User: The target is the citrate lyase acyl carrier protein from Lutibacter, and the binder is a nanobody, numbered sequentially along its chain.

Target sequence: MEIIRKSQSGSFESSDIIILIEPVEPNSGRNIDIDSSVMLEYGTTIKELIISKLDSYNISDIHLIAKDKGALELTINARLETAIKRACNIQKATMA

Starting nanobody: EVQLVESGGGLVQAGGSLRLSCVASGITISKDFMAWYRQPPGNERDWVATIVKKSIFYADSVKGRFTVSRDNAKNTLYLQMNSLEPEDTATYYCWDFDDDIWGQGTLVTVSS

Structure prediction before any mutation:
């Protein structure tokens, strides 16, 4: 999958995370910016979740910004899924 | 004390334009994650647009009609609203992520 447009998911509320995605030039790689207001160590967990999700979709070129206010792992995965789908416009892809 | 004050709302006819201002004090807006939200009468707040560093993100409903900008000299965030529709009627708020503060809001009413 390729990132072809900007997208946002999530909210600013407690126990949520805002995910912002924008496309980059081909072969630019992954630029992942994480800010968590809860704990420093949680940023590593969020990064691992982001990398795992990007790997599963085979996304190699992306700028992703994550602003966390204590989201649970389940919420982070849901917001990532929504933002990626919005940015890739997966419904325009031909499905066999 | 960190404070955000919105202004520039009012009554405008459909197809018209308004520019909202959000004046910040106690923070420097040039480096922060900021957003515009709106609350239609009787509804929850909806996201409108986000500015983070040099990147600007828009909700689909306003894309191509609204433009966010900053004036660092005035410490002010702007929302230029063009081609206004009755559905844009709402109280508009600016918001700062790092301090988690909202302004008091400015009412925009778009008449048909």
């Amino acid at each position: 999958m390729e990132i072809i447009r900007k997208s946002q998911s999530g909210s600013f509320e407690s126990s949520d995370i805002i995910i912002l995605i924008e496309p980059v030039e081909p072969n630019s790689g992954r630029n992942i910016d994480i800010d968590s207001s809860v704990m420093l160590e949680y940023g590593t967990t969020i990064k691992e979740l982001i990398i795992s999700k990007l790997d599963s979709y085979n996304i190699s070129d992306i700028h992703l910004i994550a602003k966390d206010k204590g989201a649970l792992e389940l919420t982070i995965n849901a917001r990532l899924e929504t933002a990626i789908k919005r940015a890739c416009n997966i419904q325009k892809a031909t499905m066999a | 004390e960190v404070q955000l004050v919105e202004s520039g709302g009012g009554l405008v006819q459909a197809g018209g334009s308004l520019r909202l201002s959000c004046v910040a004090s106690g923070i420097t807006i040039s480096k922060d994650f900021m957003a515009w939200y709106r609350q239609p009468p009787g509804n929850e707040r909806d996201w409108v647009a986000t500015i983070v560093k040099k990147s600007i993100f828009y909700a689909d409903s306003v894309k191509g009609r609204f433009t966010v900008s900053r004036d660092n000299a005035k410490n002010t965030l702007y929302l230029q609203m063009n081609s206004l529709e009755p559905e844009d009627t709402a109280t508009y708020y600016c918001w700062d992520f790092d301090d988690d503060i909202w302004g008091q809001g400015t009412l925009v009413t778009v008449s048909s």

All structures here, and all verdicts on whether binding rises, falls or holds, come from computation rather than measurement.

What does Phe33→Leu do in the nanobody's CDR1?

Reply: It is predicted to strengthen binding. Phe33 lies against the target's Ile18, Leu20 and Lys67, while leucine keeps only Lys67. The smaller side chain may fit more easily, though the contacts alone don't explain the gain. This design becomes the reference.

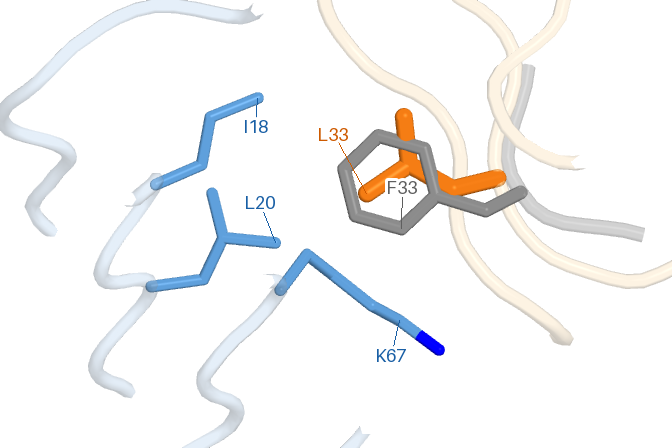
Phe33→Leu, with the old side chain in gray, the new one in orange, and target Ile18, Leu20 and Lys67 in blue. Only one of the repeated predictions is pictured each time, with dashes for its possible hydrogen bonds; the text goes by what most predictions agree on, which may be fewer bonds.

User: What about Thr50→Leu/Trp95→Tyr, in CDR2 and CDR3?

Reply: Predicted binding is about unchanged, so the reference stays. Leu50 gives up threonine's hydrogen bond to target Gln8, but extends its nonpolar contact from Leu20 to Phe12 and Ile18. Tyr95 keeps target Phe12, loses Ile18 and hydrogen-bonds to Lys69. Gains and losses may cancel.

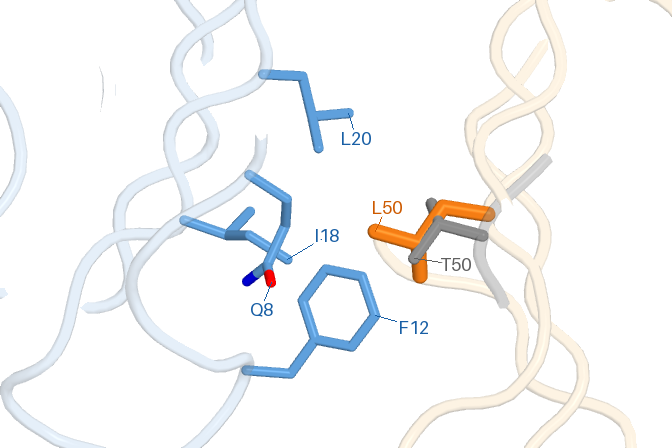
Thr50→Leu beside target Gln8, Phe12, Ile18 and Leu20.

User: And Leu33→Phe/Phe97→Val?

Reply: The predicted effect is negative. In CDR3, Val97 keeps the backbone hydrogen bond to target Lys69 and touches Phe12 and Lys67, but loses the ring's packing against Asp35 and Lys69. Restoring Phe33 also undoes the earlier gain, so valine's share is unclear.

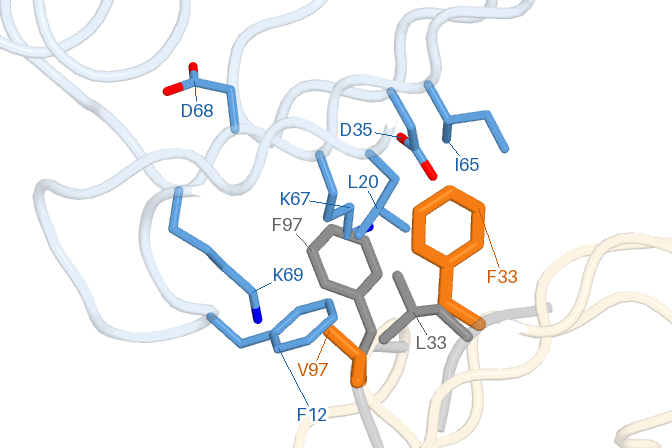
Leu33→Phe/Phe97→Val among target Phe12, Asp35, Ile65, Lys67 and Lys69.

User: How does Ser55→His/Phe57→Gly fare in CDR2?

Reply: It is predicted to weaken binding greatly. In the reference, Ser55 hydrogen-bonds to target Glu22, and Phe57 rests across Lys6, Leu20, Ile21 and Glu22. The variant has no reliable modelled pose, plausibly because glycine offers nothing to replace the ring.

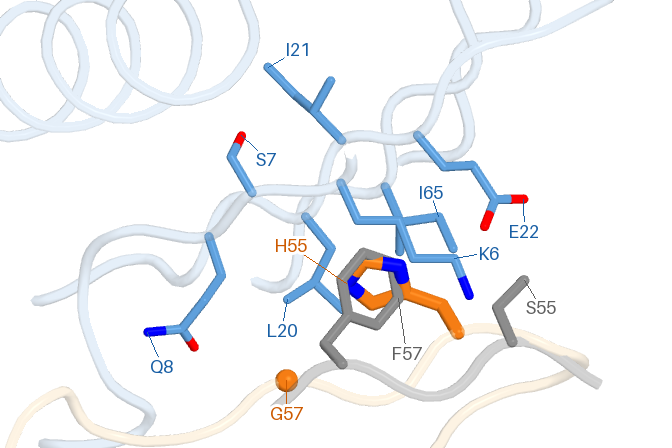
Ser55→His/Phe57→Gly near target Lys6, Leu20, Ile21 and Glu22.

User: What happens with Leu33→Phe/Lys53→Ser?

Reply: Predicted binding weakens, and the binder's placement becomes uncertain. Lys53 in CDR2 only grazes target Asp33, so it has little direct contact to lose. The return of Phe33 could account for some or all of the decline.

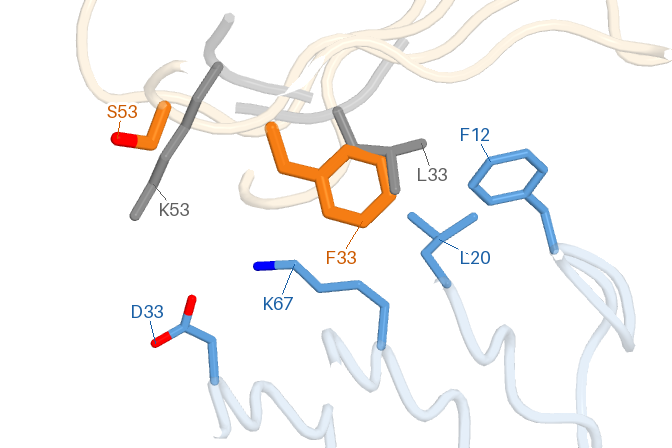
Leu33→Phe/Lys53→Ser near target Leu20, Asp33 and Lys67.

User: What about Phe97→Glu alone?

Reply: Its predicted effect is negative. The ring's packing against target Asp35, Lys67 and Lys69 disappears, along with the backbone hydrogen bond to Lys69. Glutamate sits near Asp35, so in this design like-charge repulsion may add to the loss.

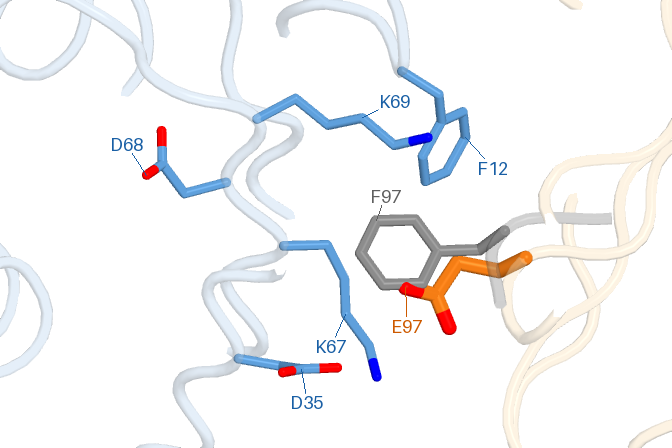
Phe97→Glu beside target Asp35, Lys67 and Lys69.

User: And Ser55→Ile/Phe57→Gln?

Reply: The predicted effect is strongly negative, with no dependable pose. Isoleucine cannot make serine's hydrogen bond to target Glu22, and polar glutamine is probably a poor cover for Leu20 and Ile21. Either could be responsible.

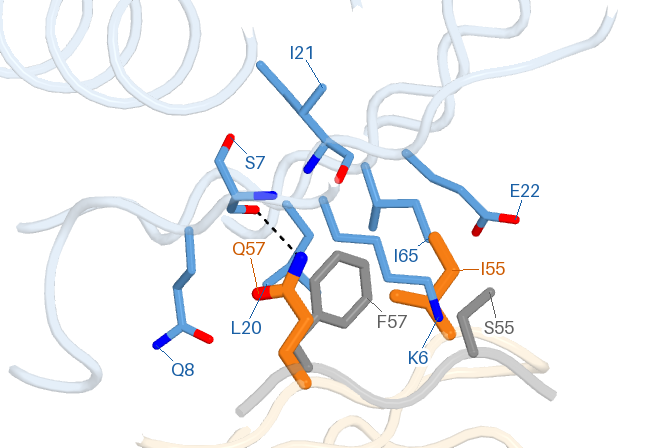
Ser55→Ile/Phe57→Gln near target Lys6, Leu20, Ile21 and Glu22.

User: What does Trp95→Leu/Asp100→Gln do in CDR3?

Reply: It leaves predicted binding much the same, and the reference stands. Leu95 keeps target Phe12 but loses Ile18, while Gln100 lies against Lys69, which aspartate only brushed. The binder's Phe97 now reaches Phe12 and Ile18, perhaps compensating for the smaller residue at 95.

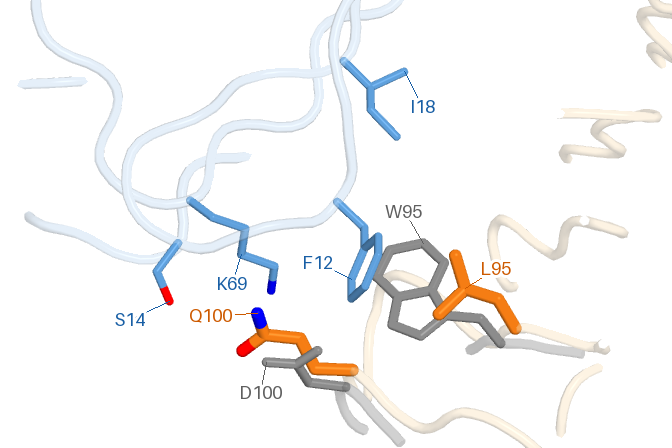
Trp95→Leu/Asp100→Gln beside target Phe12, Ile18 and Lys69.

User: How about Ile56→Phe/Phe57→Lys?

Reply: Predicted binding falls sharply, and the complex cannot be modelled with confidence. Ile56 bonds to target Lys6 through its backbone, which another residue could in principle do. Lys57 is the likelier culprit, since it would put a positive charge by target Lys6 and the nonpolar Leu20, but the substitutions aren't separated.

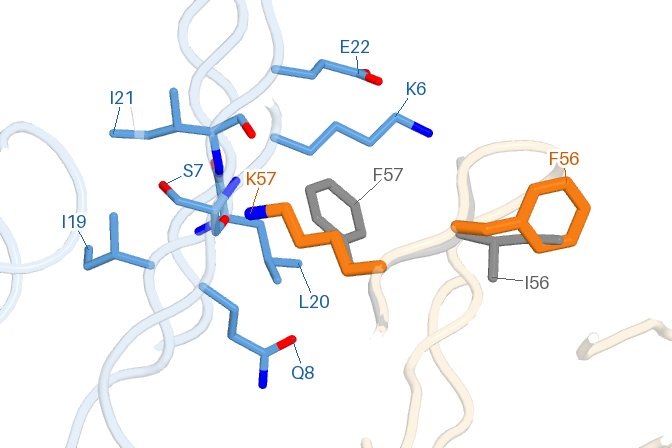
Ile56→Phe/Phe57→Lys overlaid on the reference pose, near target Lys6, Leu20 and Glu22.

User: And Val52→Arg/Ser55→Asp, also in CDR2?

Reply: This pair is predicted to weaken binding severely, leaving no trustworthy pose. Val52 sits against the target's Leu20 and Ile65, a nonpolar spot likely to disfavor a long, charged arginine. Asp55 would bring a negative charge up to target Glu22.

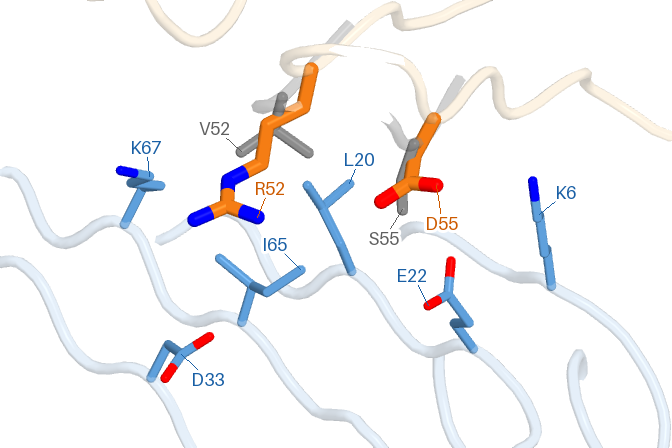
Val52→Arg/Ser55→Asp near target Leu20, Glu22 and Ile65.

User: What about Val52→Ala/Phe57→Tyr?

Reply: The predicted effect is strongly negative, and the pose is unresolved. Alanine may be too short to reach target Leu20 and Ile65, while tyrosine's hydroxyl may not fit where Phe57 lies. Even modest chemical changes here are costly in combination.

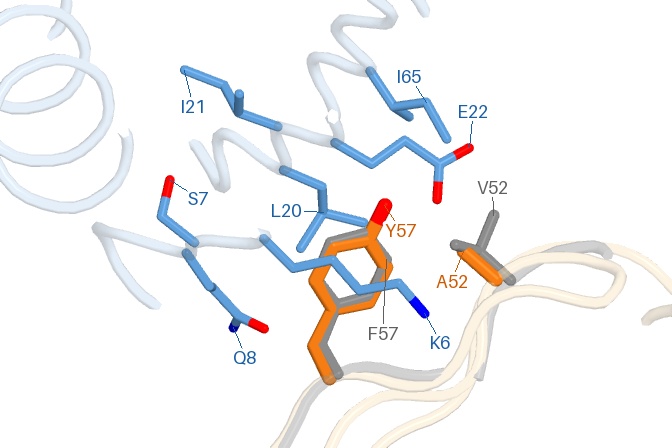
Val52→Ala/Phe57→Tyr near target Lys6, Leu20, Glu22 and Ile65.

User: How does Tyr58→His/Phe97→Trp fare?

Reply: It is predicted to strengthen binding and becomes the reference. Trp97 keeps phenylalanine's contacts with target Asp35, Lys67 and Lys69, including the backbone hydrogen bond, and its broader ring may cover the lysine chains better. Position 58 in CDR2 makes no lasting contact either way, but the neighboring Phe57 gains target Ser7, so neither substitution can take sole credit.

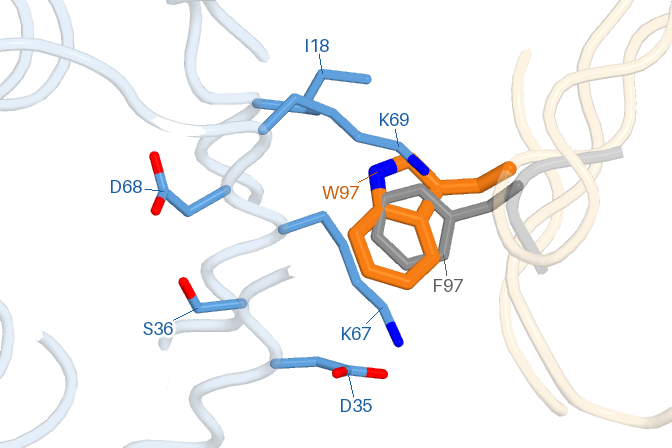
Phe97→Trp beside target Asp35, Lys67 and Lys69.

User: What does Asp32→Glu do in CDR1?

Reply: The predicted effect is negative. Asp32 forms a salt bridge with target Lys67, despite lying near Asp35. Glutamate holds no stable contact, and the binder's Phe57 also loses target Ile21. Side-chain length seems to matter here as well as charge.

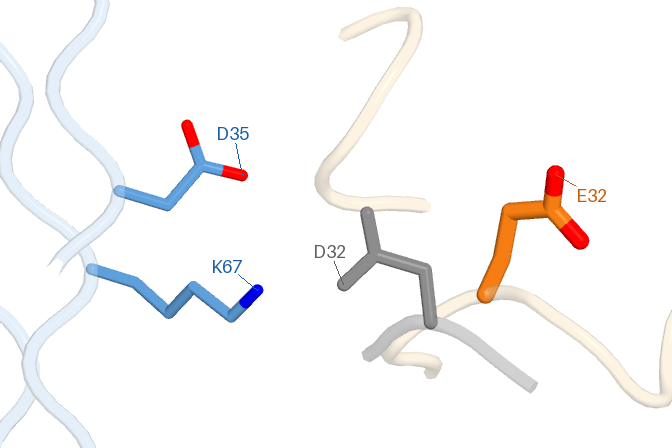
Asp32→Glu beside target Asp35 and Lys67.

User: And Trp97→Glu?

Reply: It is predicted to weaken binding greatly. Glu97 forms salt bridges with target Lys67 and Lys69 and touches Phe12, but the ring's packing on Asp35 and Lys67 and the backbone hydrogen bond are gone. The binder's Asp32 loses its own bridge to Lys67, and Tyr37 loses Phe12. The new charge pairs apparently don't compensate in this design.

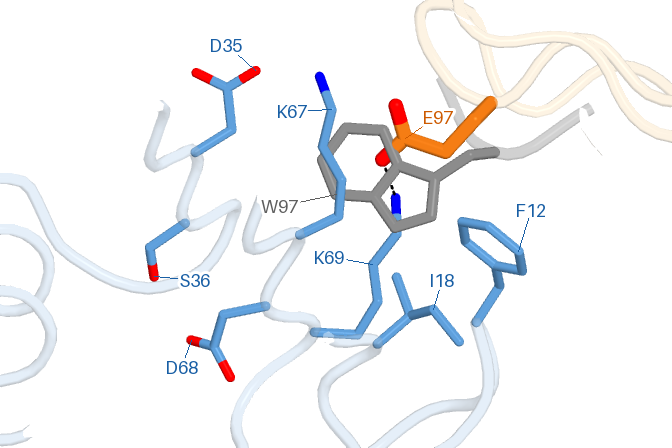
Trp97→Glu among target Phe12, Asp35, Lys67 and Lys69.

User: What about Asp32→Arg/Trp97→Ala?

Reply: Predicted binding drops steeply, and no convincing pose emerges. Arginine would face target Lys67 with a like charge where aspartate made a salt bridge, and alanine removes the ring covering Lys67 and Lys69. Both plausibly contribute.

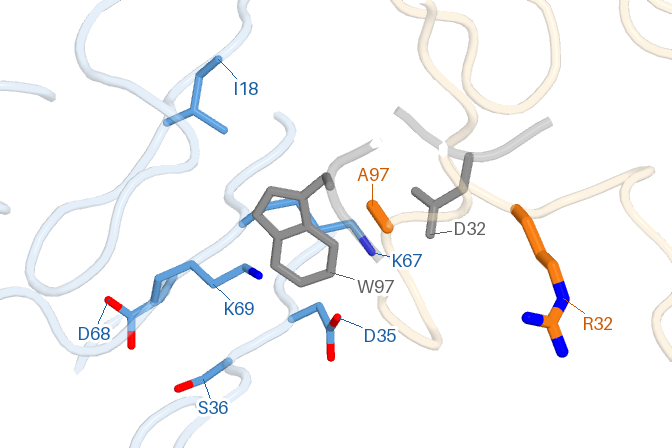
Asp32→Arg/Trp97→Ala near target Asp35, Lys67 and Lys69.

User: How does Val52→Met/Asp100→Trp turn out?

Reply: The predicted effect is negative. Met52 reaches beyond target Ile65 to Leu20 and Lys67, and Trp100 lies on Phe12 and Lys69. However, the binder's Trp97 loses its backbone hydrogen bond to Lys69 while gaining one to Asp35, and Phe57 loses Ile21. The added bulk may displace its neighbors.

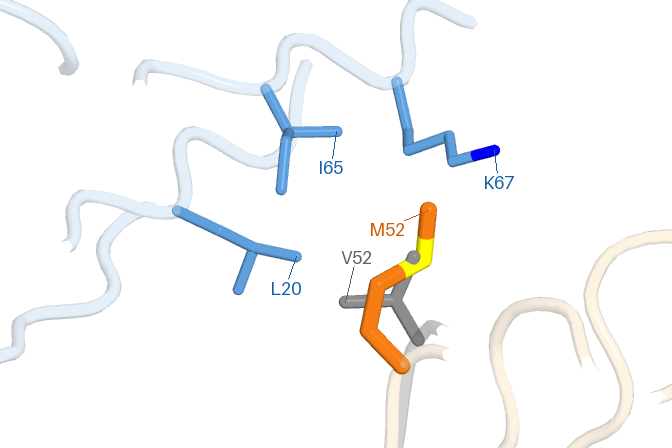
Val52→Met beside target Leu20, Ile65 and Lys67.

User: And Trp97→Tyr/Asp100→Tyr?

Reply: This is predicted to weaken binding. Tyr97 stays against target Lys67 and Lys69 but loses Asp35 and the backbone hydrogen bond, while Tyr100 leans on Lys69. The binder's Trp95 and Trp102 lose target Ile18 and Phe12 respectively, suggesting that the new rings disturb nearby packing.

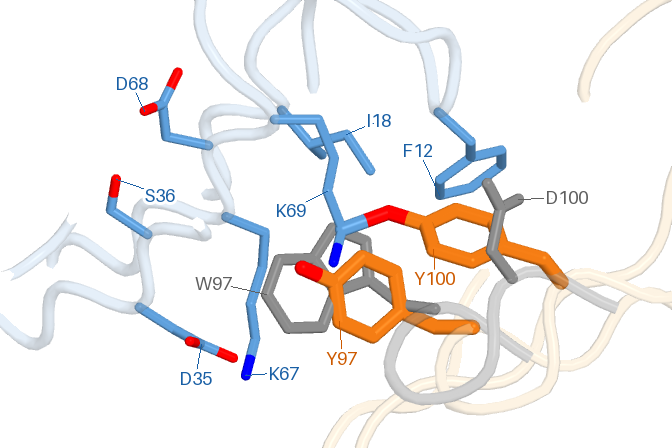
Trp97→Tyr/Asp100→Tyr among target Phe12, Ile18, Asp35, Lys67 and Lys69.

User: What does Thr50→Leu/Ile56→Thr do?

Reply: The predicted effect is positive, and this design becomes the reference. Leu50 trades the hydrogen bond to target Gln8 for contact with Phe12, keeping Leu20. Thr56 retains the backbone bond to Lys6. The binder's Leu33 and Trp97 also reach Phe12, though Tyr37 leaves it, and Trp97 hydrogen-bonds to Asp35. A nonpolar cluster around Phe12 may explain the gain, but Leu50 gave none when paired with Tyr95, so it cannot be credited alone.

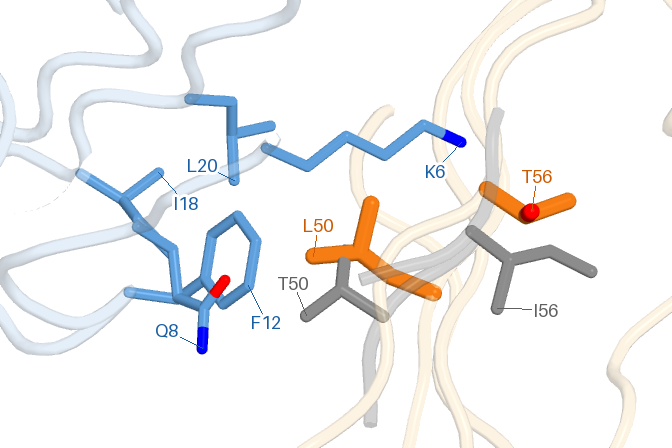
Thr50→Leu/Ile56→Thr beside target Lys6, Gln8, Phe12 and Leu20.

User: What about Trp97→Glu on this reference?

Reply: Predicted binding holds about level, so the reference is kept. Glu97 replaces the ring's packing on target Lys67 and Lys69 with salt bridges and keeps Phe12, though it sits near Asp35. The binder's Asp98 takes over Asp32's bridge to Lys67, and Thr56 gains a hydrogen bond to Lys6. These may offset the lost ring, but the contacts don't fully explain why this substitution cost so much before.

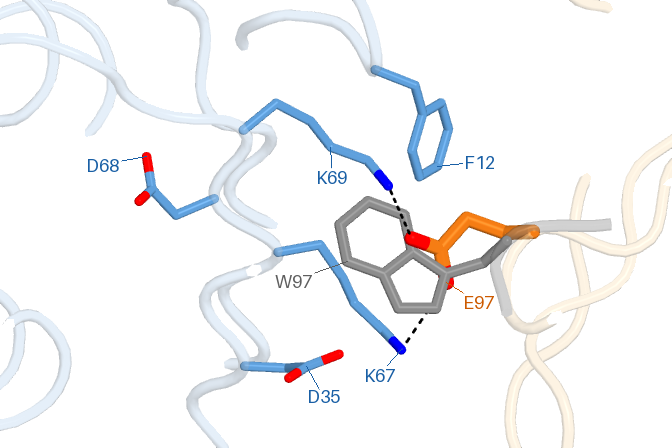
Trp97→Glu beside target Phe12, Asp35, Lys67 and Lys69.

User: Which design is best overall?

Reply: The one carrying Phe33→Leu/Thr50→Leu/Ile56→Thr/Tyr58→His/Phe97→Trp. It is predicted to bind far more strongly than the start, and its interface is modelled with confidence.

Its sequence: EVQLVESGGGLVQAGGSLRLSCVASGITISKDLMAWYRQPPGNERDWVALIVKKSTFHADSVKGRFTVSRDNAKNTLYLQMNSLEPEDTATYYCWDWDDDIWGQGTLVTVSS

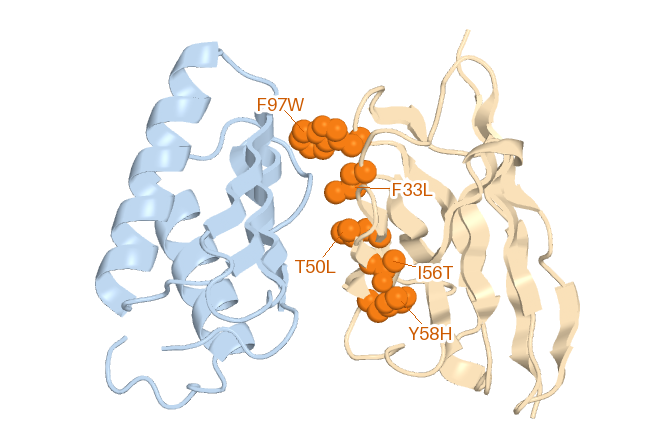
The whole final complex, with the target in pale blue, the binder in pale orange and the side chains that differ from the start as orange spheres.

User: What does this target want from a binder?

Reply: The predictions favor nonpolar cover for the target's Phe12, Leu20 and Ile65, with polar partners around it. Binder Leu33, Leu50, Trp95 and Trp97 gather around Phe12, Val52 meets Ile65, and Phe57 spans Lys6, Leu20 and Ile21. Ser55 supplies a small hydrogen-bond donor for target Glu22, and position 56 bonds to Lys6 through its backbone. Every design that replaces Val52, Ser55 or Phe57 is predicted to bind more weakly, although those substitutions all come in pairs.

At the target's Lys67 and Lys69, the predictions favor a short acidic residue at binder position 32 and tryptophan at 97, where glutamate keeps pace only in the design with Leu50 and Thr56. Positions 95 and 100 tolerate leucine and glutamine together. The predictions argue against phenylalanine at 33 and lengthening Asp32 and, less certainly, against charge at 52, 55 or 57, small residues at 97 and bulky rings at 100.